# Refining an antibody Fv against a DUF3253 protein

The target is a DUF3253 domain-containing protein from Roseovarius sp.

Target sequence: MARYLWAMSVTRERIAEEVVRLCEARGPGKTVCPSEVARALEAGEAAWRALMPEVREVAVALAREGRIAVYRKGRVVSDPEAGGPIRLGLPRG

Starting Fv, with heavy (H:) and light (L:) chains each numbered sequentially: VH: EVQLVESGGGLVQPKGSLKLSCAASGFTGSFAGSNWVRQAPGKGLEWVARIINEANNYATYYADSVKDRFTISRDDSQSMLYLQMNNLKTEDTAMYYCVRLPYGTSSSSSFLHVFYWGQGTLVTVSA VL: DIQMTQSTSSLSASLGDRVTISCRASQDIRSYLNWYQQKPDGTVKVLIYYASNLQSGVPSRFSGSGSGTDYSLTISNLEQEDIATYFCQQTRGNSYTFGGGTKLEIK

Computed backbone of the complex, before any changes:
């Protein structure tokens, strides 16, 4: 019936992979908006907007592990869970 | 093949100090977060400390049991991780493992979810 | 620090059995949980990450489940090489704390 449609189509693993993929594709010194990650994973506006809280949470977790960095106004933030616009990028070497 | 090798363990008296080192080889990228994990004889694994990378301001975190006595640090130019242990107690007796998450733009970036573990260095704190 | 509890410290089972090892967190860890296997020689490897994702190269008889504060590792069709101690670890908080471990013996 609709059982497969209720299964999670976007897992945290897929979100983490897409965050890293987009940051790598964007390249060093440049950043990605979290909505770019959400839109890459879900096509409809309602669907990708609904994904945004999870994208932010996964990005913060990846930054806590050093896999990416979270930026606000061009600076790496010390408290990425604080509200407001963030951007995602590769750790600078 | 990536290898992590710990050194600096040994026998030390209570209130003494030791500095552990962890060297990396077989890897040309960077490390993301890095940890020390210990295991006392006959006991389970205990997370000790972690340090993030330069992009995340080298933020550090410690287990309550070692806070203010241990200091984690890293030297990225030599791919080294360190643990300075001061005011050692008999409870600190354990095998100490270096546990690091590799990060880089090479094909090895598939290690996003796998921490590499060293073989450990033994610290014995005994009067 | 988030406390991780594995209520069973040791478990004995027969080859071919299905066993489940439990892990409980002191607060919601939102599936930021790994499972590790430590063999008798001391070597440690990751079995499961994000509570339910099987690490590459790990046999499919291992599976993870759970959410919130309650998680479990299931090993089906036990084999001799599954003799090990199993640890859960949370990575939700700033500390990356482990459970106390569950020693699995086959027999």
């Amino acid at each position: 019936m609709a059982r497969y449609l209720w299964a999670m189509s976007v897992t945290r693993e897929r979100i983490a992979e897409e965050v890293v993929r987009l940051c790598e594709a964007r390249g060093p010194g440049k950043t990605v908006c979290p909505s770019e990650v959400a839109r890459a994973l879900e096509a409809g506006e309602a669907a990708w907007r609904a994904l945004m809280p999870e994208v932010r949470e996964v990005a913060v977790a990846l930054a806590r592990e050093g896999r990416i960095a979270v930026y606000r106004k061009g600076r790496v933030v010390s408290d990425p869970e604080a509200g407001g616009p963030i951007r995602l990028g590769l750790p600078r070497g | 093949e990536v290898q992590l090798v710990e050194s600096g363990g040994g026998l030390v008296q209570p209130k003494g100090s030791l500095k552990l080192s962890c060297a990396a080889s077989g890897f040309t990228g960077s490390f993301a977060g890095s940890n020390w994990v210990r295991q006392a004889p006959g006991k389970g694994l205990e997370w000790v400390a972690r340090i993030i990378n330069e992009a995340n301001n080298y933020a550090t975190y410690y287990a309550d049991s070692v806070k203010d006595r241990f200091t984690i640090s890293r030297d990225d130019s030599q791919s080294m991780l360190y643990l300075q242990m001061n005011n050692l107690k008999t409870e600190d007796t354990a095998m100490y493992y270096c546990v690091r998450l590799p990060y880089g733009t090479s094909s090895s970036s598939s290690f996003l979810h796998v921490f590499y573990w060293g073989q450990g260095t033994l610290v014995t704190v005994s009067a | 620090d988030i406390q991780m509890t594995q209520s069973t410290s040791s478990l004995s089972a027969s080859l071919g059995d299905r066993v489940t090892i439990s892990c409980r967190a002191s607060q919601d860890i939102r599936s930021y949980l790994n499972w590790y296997q430590q063999k008798p020689d001391g070597t440690v490897k990751v079995l499961i990450y994000y509570a339910s994702n099987l690490q590459s190269g790990v046999p499919s008889r291992f599976s993870g489940s759970g959410s919130g504060t309650d998680y479990s590792l299931t090993i089906s069709n036990l084999e001799q090489e599954d003799i090990a101690t199993y640890f859960c670890q949370q990575t939700r908080g700033n500390s990356y704390t482990f459970g106390g471990g569950t020693k699995l013996e086959i027999k």

Nothing here is measured at the bench: every structure and every effect on binding is a model's prediction.

## 1. L:Tyr32Phe/L:Thr91Ile

Where L:Tyr32Phe/L:Thr91Ile is made, predicted affinity falls steeply. In the starting design, L:Tyr32 in CDR-L1 rests against target Arg12, Glu57 and Ala61, while the backbone of L:Thr91 in CDR-L3 hydrogen-bonds to target Arg64. The model cannot place this candidate reliably, so there are no new contacts to show which mutation is responsible. The starting sequence remains the working design.

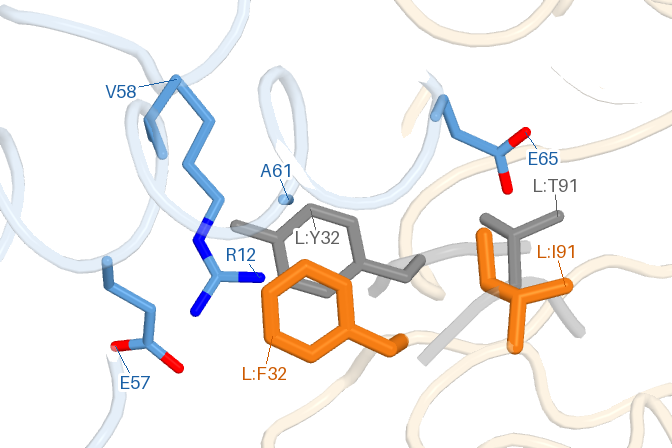
L:Tyr32Phe/L:Thr91Ile near target Arg12, Glu57, Ala61 and Glu65, with old side chains in gray, new ones in orange and target residues in blue. In every panel, a dashed line is a polar contact in that particular model; a bond that most other predictions lack is treated as absent in the text.

## 2. H:Thr105Ser/L:Arg30Ser

By the model's estimate, H:Thr105Ser/L:Arg30Ser appears to compromise binding severely. H:Thr105 in CDR-H3 has no lasting contact with the target. L:Arg30 in CDR-L1 forms salt bridges with target Glu54 and Glu57, and its backbone bonds to target Arg12, although the two arginines bring like charges together. Serine cannot make salt bridges, but with no dependable structure for the candidate, that explanation is only a guess. Neither mutation is kept.

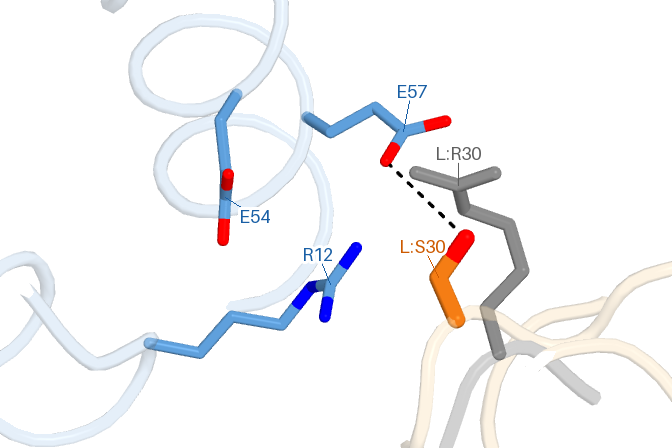
L:Arg30Ser beside target Arg12, Glu54 and Glu57.

## 3. L:Tyr32Ile/L:Gly93Ala

Carrying L:Tyr32Ile/L:Gly93Ala, the modelled complex appears less stable than that of the working design. Isoleucine still reaches target Ala61 but gives up the ring's contacts with Arg12 and Glu57. Position L:93 in CDR-L3 only grazes target Arg64 either way. Elsewhere, H:Leu112 trades its backbone bond to target Arg67 for contact with Ala16, and L:Asn94 gains a bond to target Arg64. A branched side chain probably covers this helical surface less well than a flat ring. The pair is dropped.

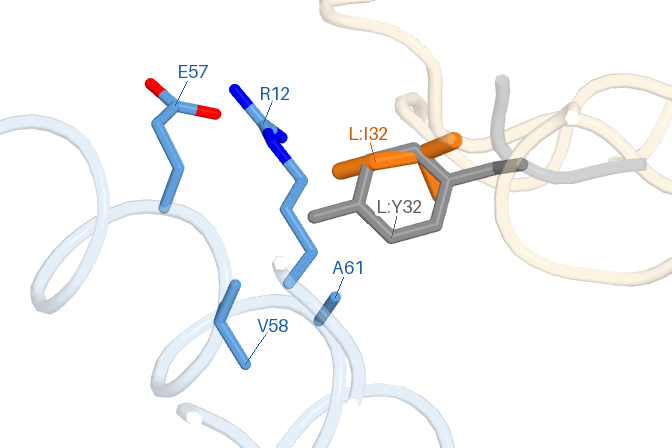
L:Tyr32Ile with target Arg12, Glu57, Val58 and Ala61.

## 4. L:Tyr32Phe/L:Gly93Ser

In the prediction, L:Tyr32Phe/L:Gly93Ser renders the binder stickier toward the target. Phenylalanine keeps the contacts with target Arg12, Glu57 and Ala61, and serine merely brushes Arg64. H:Leu112 shifts just as in candidate 3, so the contacts do not clearly explain the gain. The ring seems to suffice without its hydroxyl, which also casts suspicion on L:Thr91Ile in candidate 1. Both mutations enter the working design.

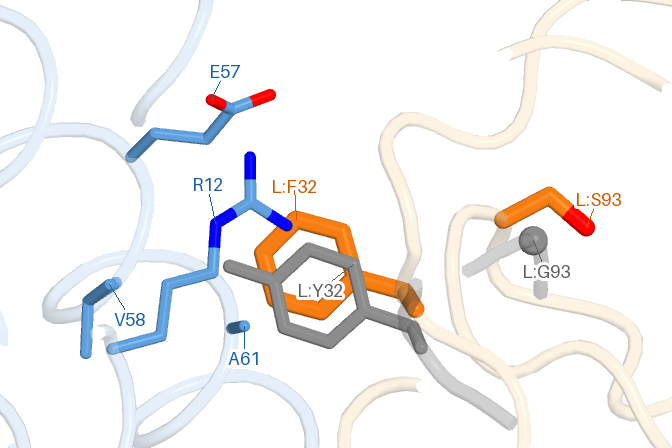
L:Tyr32Phe/L:Gly93Ser with target Arg12, Glu57, Val58 and Ala61.

## 5. H:Leu101Asn/L:Arg30Tyr

The mutant is H:Leu101Asn/L:Arg30Tyr; computed target binding is diminished. H:Leu101 in CDR-H3 lies against target Glu65 and Arg67, whereas asparagine hardly reaches Arg67. Charged side chains have nonpolar stems, which may be why leucine suits this spot. L:Tyr30 retains the backbone bond to target Arg12 but loses the salt bridges, and L:Thr91 loses its bond to target Arg64. Either mutation could be costly, and the working design stays as it is.

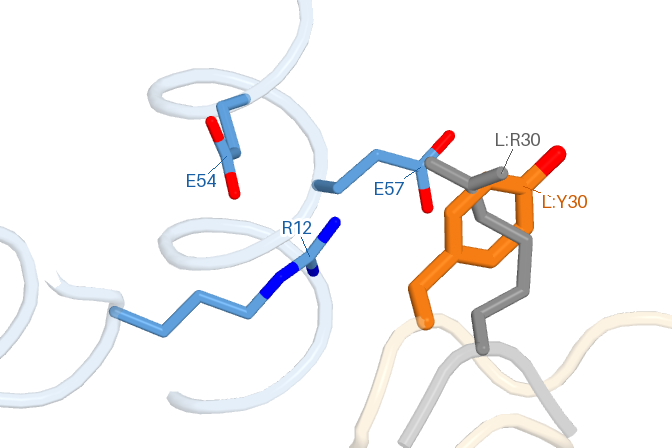
L:Arg30Tyr beside target Arg12, Glu54 and Glu57.

## 6. L:Arg92Asn/L:Asn94Glu

Incorporating L:Arg92Asn/L:Asn94Glu is expected to leave affinity about the same. In CDR-L3, replacing L:Arg92 removes salt bridges to target Glu57 and Glu81, but also removes a positive charge near target Arg64 while keeping the backbone bond to it. Position L:94 stays peripheral. L:Arg30 takes over the bridge to target Glu81, perhaps cushioning the change, although L:Thr91 loses its bond to target Arg64. The pair is not adopted.

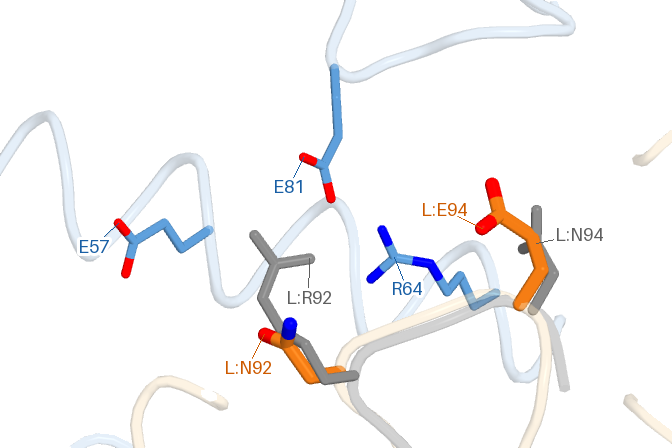
L:Arg92Asn/L:Asn94Glu with target Glu57, Arg64 and Glu81.

## 7. H:Gly33Ala/L:Arg30Ser

Where H:Gly33Ala/L:Arg30Ser is made, predicted affinity climbs. In CDR-H1, H:Ala33 preserves the backbone-to-backbone hydrogen bond with target Glu65 and adds packing against that residue, plausibly by filling a small gap with its methyl group. L:Ser30 keeps the backbone bond to target Arg12, shedding both the salt bridges and the like-charge pairing. Those bridges thus appear dispensable here, though neither mutation can be credited alone. Both are carried forward.

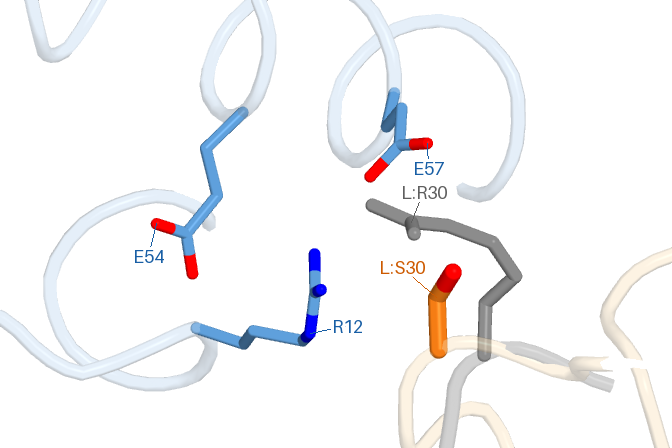
L:Arg30Ser with target Arg12, Glu54 and Glu57.

## 8. L:Phe32Val/L:Tyr50Phe

According to the model, L:Phe32Val/L:Tyr50Phe appears to compromise binding. L:Phe32 now spans target Arg12, Glu57, Val58 and Ala61, while valine only skims Arg12 and Ala61. In CDR-L2, L:Tyr50 covers target Arg12, Glu13 and Ala16, of which phenylalanine keeps just Arg12. The bond from L:Thr91 to target Arg64 also goes. As in candidate 3, a smaller residue at L:32 seems to leave surface uncovered. The working design is unchanged.

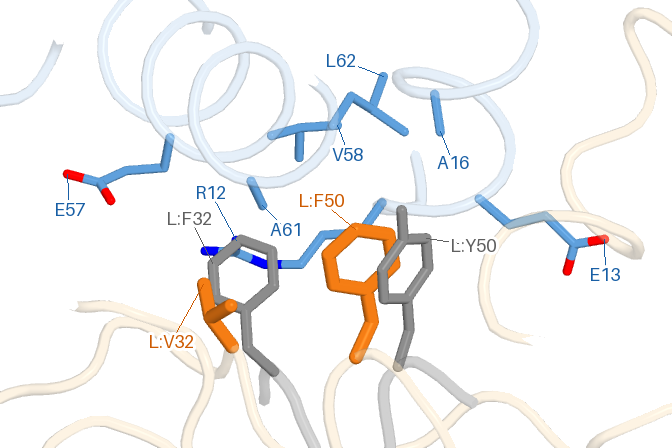
L:Phe32Val/L:Tyr50Phe among target Arg12, Glu13, Ala16, Glu57, Val58 and Ala61.

## 9. H:Asn56Trp/L:Tyr96Trp

Carrying H:Asn56Trp/L:Tyr96Trp, the computed complex appears far less stable than that of the working design. In CDR-H2, H:Trp56 keeps asparagine's bond to the backbone of target Ile68, adds one to Ala63, and spreads beyond Ala69 onto Val70, Val77, Ser78 and Pro80. In CDR-L3, however, L:Tyr96 bonds to target Glu65 and leans on Arg64 and Glu65, whereas tryptophan makes no sustained contact. H:Arg50 also lets go of the target Arg64 backbone, and H:Ser109 of target Glu13. The added bulk may disturb more than its new contacts repay, and the pair is discarded.

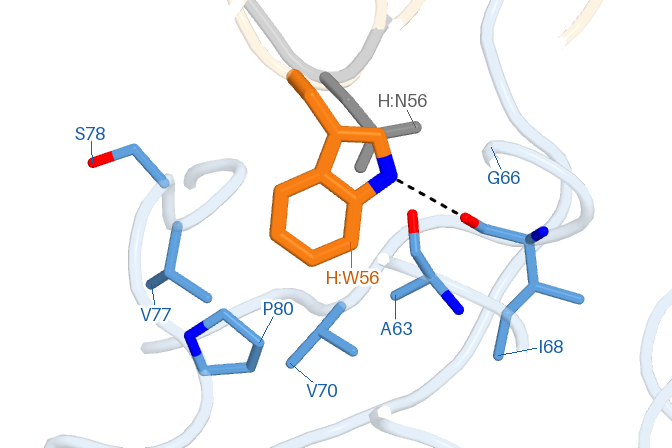
H:Asn56Trp among target Ala63, Ile68, Val70, Val77, Ser78 and Pro80.

## 10. H:Ala33Gln/H:Arg50Gln

As modelled, H:Ala33Gln/H:Arg50Gln renders the binder much less sticky toward the target. H:Gln33 still touches target Glu65 but loses the backbone-to-backbone bond. H:Gln50 in CDR-H2 keeps arginine's bond to the backbone of target Arg64 and even adds contacts with that residue. CDR-H3 contacts shift, with H:Ser109 leaving target Glu13 and H:Phe111 meeting target Ala16 and Glu17. A reasonable inference is that H:33 has room for a methyl group but little more. Neither mutation is retained.

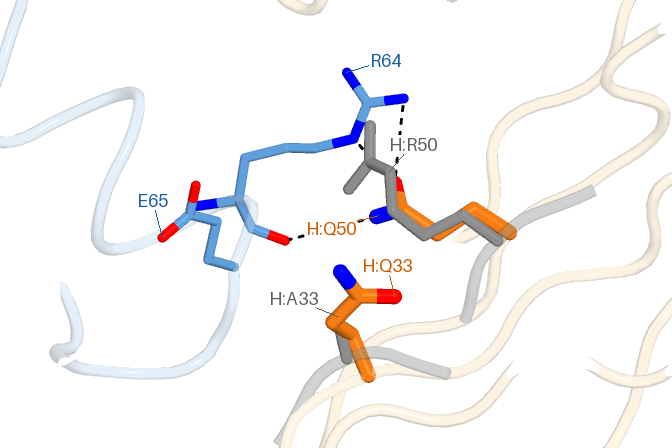
H:Ala33Gln/H:Arg50Gln beside target Arg64 and Glu65.

## 11. H:Ala32Lys/H:Leu112Phe

The mutant is H:Ala32Lys/H:Leu112Phe; predicted target binding is greatly diminished. H:Ala32 in CDR-H1 sits against target Gly66, and H:Leu112 in CDR-H3 holds target Arg67 through packing and a backbone bond. No trustworthy arrangement emerges for the candidate. Both replacements are larger and could crowd this target loop, and lysine might be repelled by its arginine, but these remain conjectures. The working design stands.

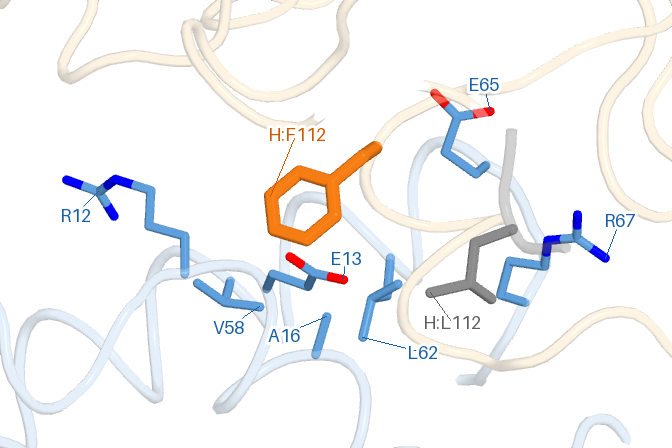
H:Leu112Phe, overlaid on the working design's pose, with target Glu13, Ala16, Leu62, Glu65 and Arg67.

## 12. L:Ser31Asn/L:Phe32Tyr

Incorporating L:Ser31Asn/L:Phe32Tyr is expected to reduce affinity sharply. L:Ser31 makes only glancing contact with target Arg12, while L:Phe32 lies across target Arg12, Glu57, Val58 and Ala61. The candidate's placement is too uncertain to read contacts from. A restored hydroxyl may be unwelcome near nonpolar Val58, but the starting design accommodates tyrosine, and the asparagine could matter too. Both mutations are set aside.

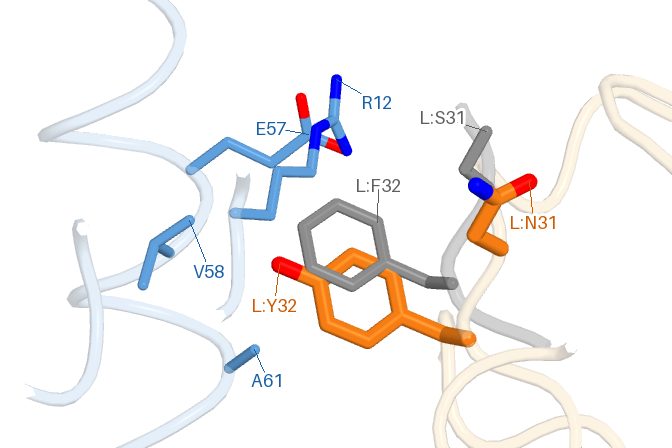
L:Ser31Asn/L:Phe32Tyr with target Arg12, Glu57, Val58 and Ala61.

## 13. H:Thr105Ser/H:Phe115Arg

Where H:Thr105Ser/H:Phe115Arg is made, computed affinity rises. Both positions lie in CDR-H3. H:Phe115 scarcely reaches target Glu65, but arginine forms a salt bridge with it, giving a countercharge to an acid already surrounded by binder residues. Position H:105 only grazes target Glu24 before and after. The bridge is a plausible source of the gain, though the two mutations are not tested apart. Both join the working design, which now also holds both mutations of candidate 2, a sign that their effect depends on the surrounding sequence.

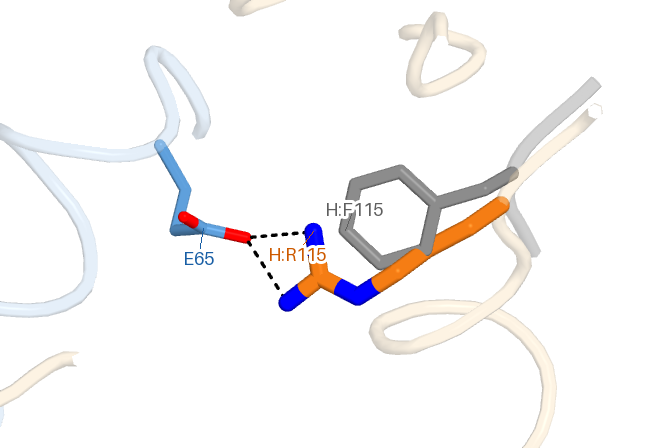
H:Phe115Arg beside target Glu65.

## 14. H:Ile52Thr/L:Tyr50Phe

In the calculation, H:Ile52Thr/L:Tyr50Phe appears to compromise binding. H:Ile52 in CDR-H2 presses against target Arg64, which the smaller, more polar threonine hardly meets. This time L:Phe50 keeps tyrosine's contacts with target Arg12, Glu13 and Ala16, although H:Ser109 loses its bond to target Glu13. Poorer packing at H:52 may explain the decline, but L:Tyr50Phe, shared with candidate 8, cannot be cleared. Neither is kept.

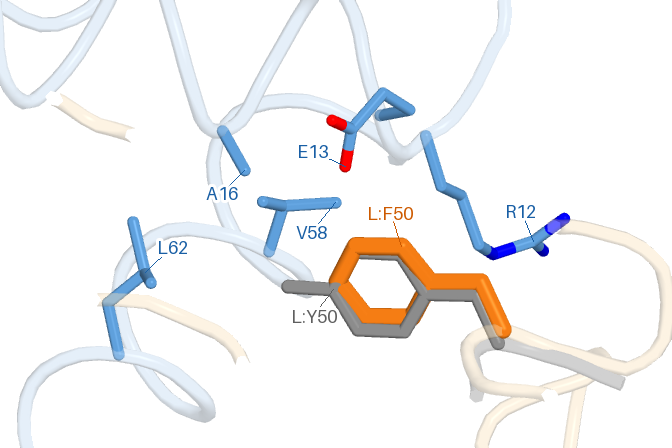
L:Tyr50Phe with target Arg12, Glu13, Ala16, Val58 and Leu62.

## 15. H:Asn53Val/L:Phe32Tyr

Carrying H:Asn53Val/L:Phe32Tyr, the predicted complex appears much less stable than that of the working design. H:Asn53 in CDR-H2 hydrogen-bonds to the backbone of target Gly66, whereas valine can only rest against it. Nearby, H:Asn56 loses target Ile68 and Ala69, suggesting that the two asparagines work together. L:Tyr32 gains a bond to the backbone of target Glu57, but its packing shrinks to Ala61, and H:Ser107 leaves target Val20. With losses on both chains, blame cannot be assigned. The pair is rejected.

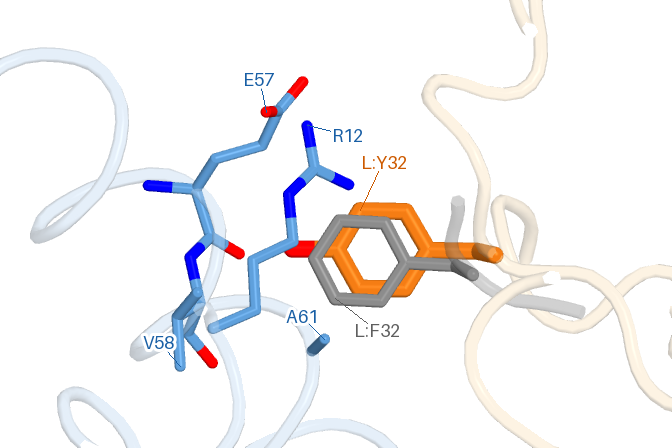
L:Phe32Tyr with target Arg12, Glu57, Val58 and Ala61.

## 16. L:Asn94Lys/L:Tyr96Leu

In the model, L:Asn94Lys/L:Tyr96Leu leaves the binder about as sticky as before. Where L:Asn94 brushes target Arg64 and Asp79, lysine forms a salt bridge with Asp79 but brings its charge close to Arg64. Leucine at L:96 gives up tyrosine's bond and packing with target Glu65, while L:Arg92 no longer holds its charge near target Arg64. Gains and losses may roughly cancel, and the working design is retained.

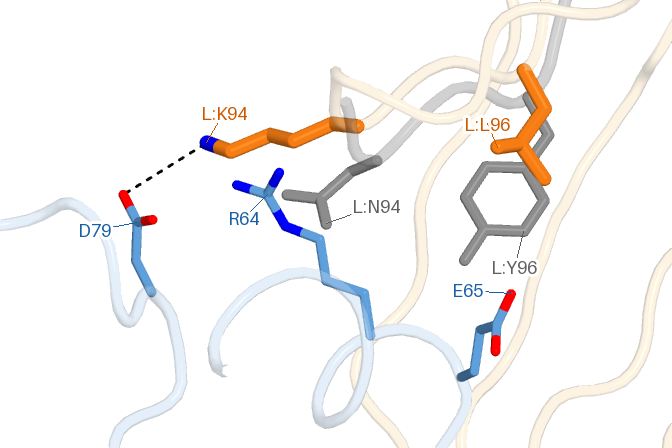
L:Asn94Lys/L:Tyr96Leu with target Arg64, Glu65 and Asp79.

## The resulting design

The best design is candidate 13, predicted to bind far better than the start. It carries H:Gly33Ala/H:Thr105Ser/H:Phe115Arg and L:Arg30Ser/L:Tyr32Phe/L:Gly93Ser.

Final sequence: VH: EVQLVESGGGLVQPKGSLKLSCAASGFTGSFAASNWVRQAPGKGLEWVARIINEANNYATYYADSVKDRFTISRDDSQSMLYLQMNNLKTEDTAMYYCVRLPYGSSSSSSFLHVRYWGQGTLVTVSA VL: DIQMTQSTSSLSASLGDRVTISCRASQDISSFLNWYQQKPDGTVKVLIYYASNLQSGVPSRFSGSGSGTDYSLTISNLEQEDIATYFCQQTRSNSYTFGGGTKLEIK

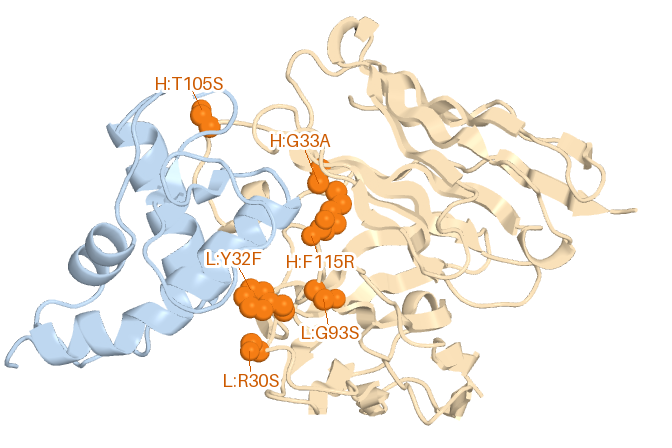
The whole final complex, with the target in pale blue, the binder in pale orange and side chains that differ from the start as orange spheres.

## What this target wants from a binder

The predictions favor a close grip on target Arg64 through Ile68, where a helix gives way to a loop. Around target Glu65, they favor a small residue at H:33 that preserves the backbone bond, a positive charge at H:115 and a nonpolar side chain at H:101. L:Tyr96 also bonds there, though it appears replaceable by leucine when L:Lys94 is present. H:Ile52 supplies packing against target Arg64, H:Asn53 and H:Asn56 offer amides to the loop's backbone, and H:Leu112 anchors target Arg67.

On the helical surface formed by target Arg12, Glu57, Val58 and Ala61, the preferred partner is phenylalanine at L:32, with L:Tyr50 covering target Glu13 and Ala16 alongside. Serine is enough at L:30, whose bond to target Arg12 comes from the backbone.

The predictions argue against smaller aliphatic residues or a return to tyrosine at L:32, polar replacements for H:Ile52 and H:Leu101, and nonpolar ones for H:Asn53 and L:Thr91. They also disfavor much added bulk at H:32, H:33, H:56 and H:112. Because every mutation comes paired with another, these preferences are inferences. Overall, the model favors modest additions that preserve the bonds to the target's backbone over large side chains that simply touch more surface.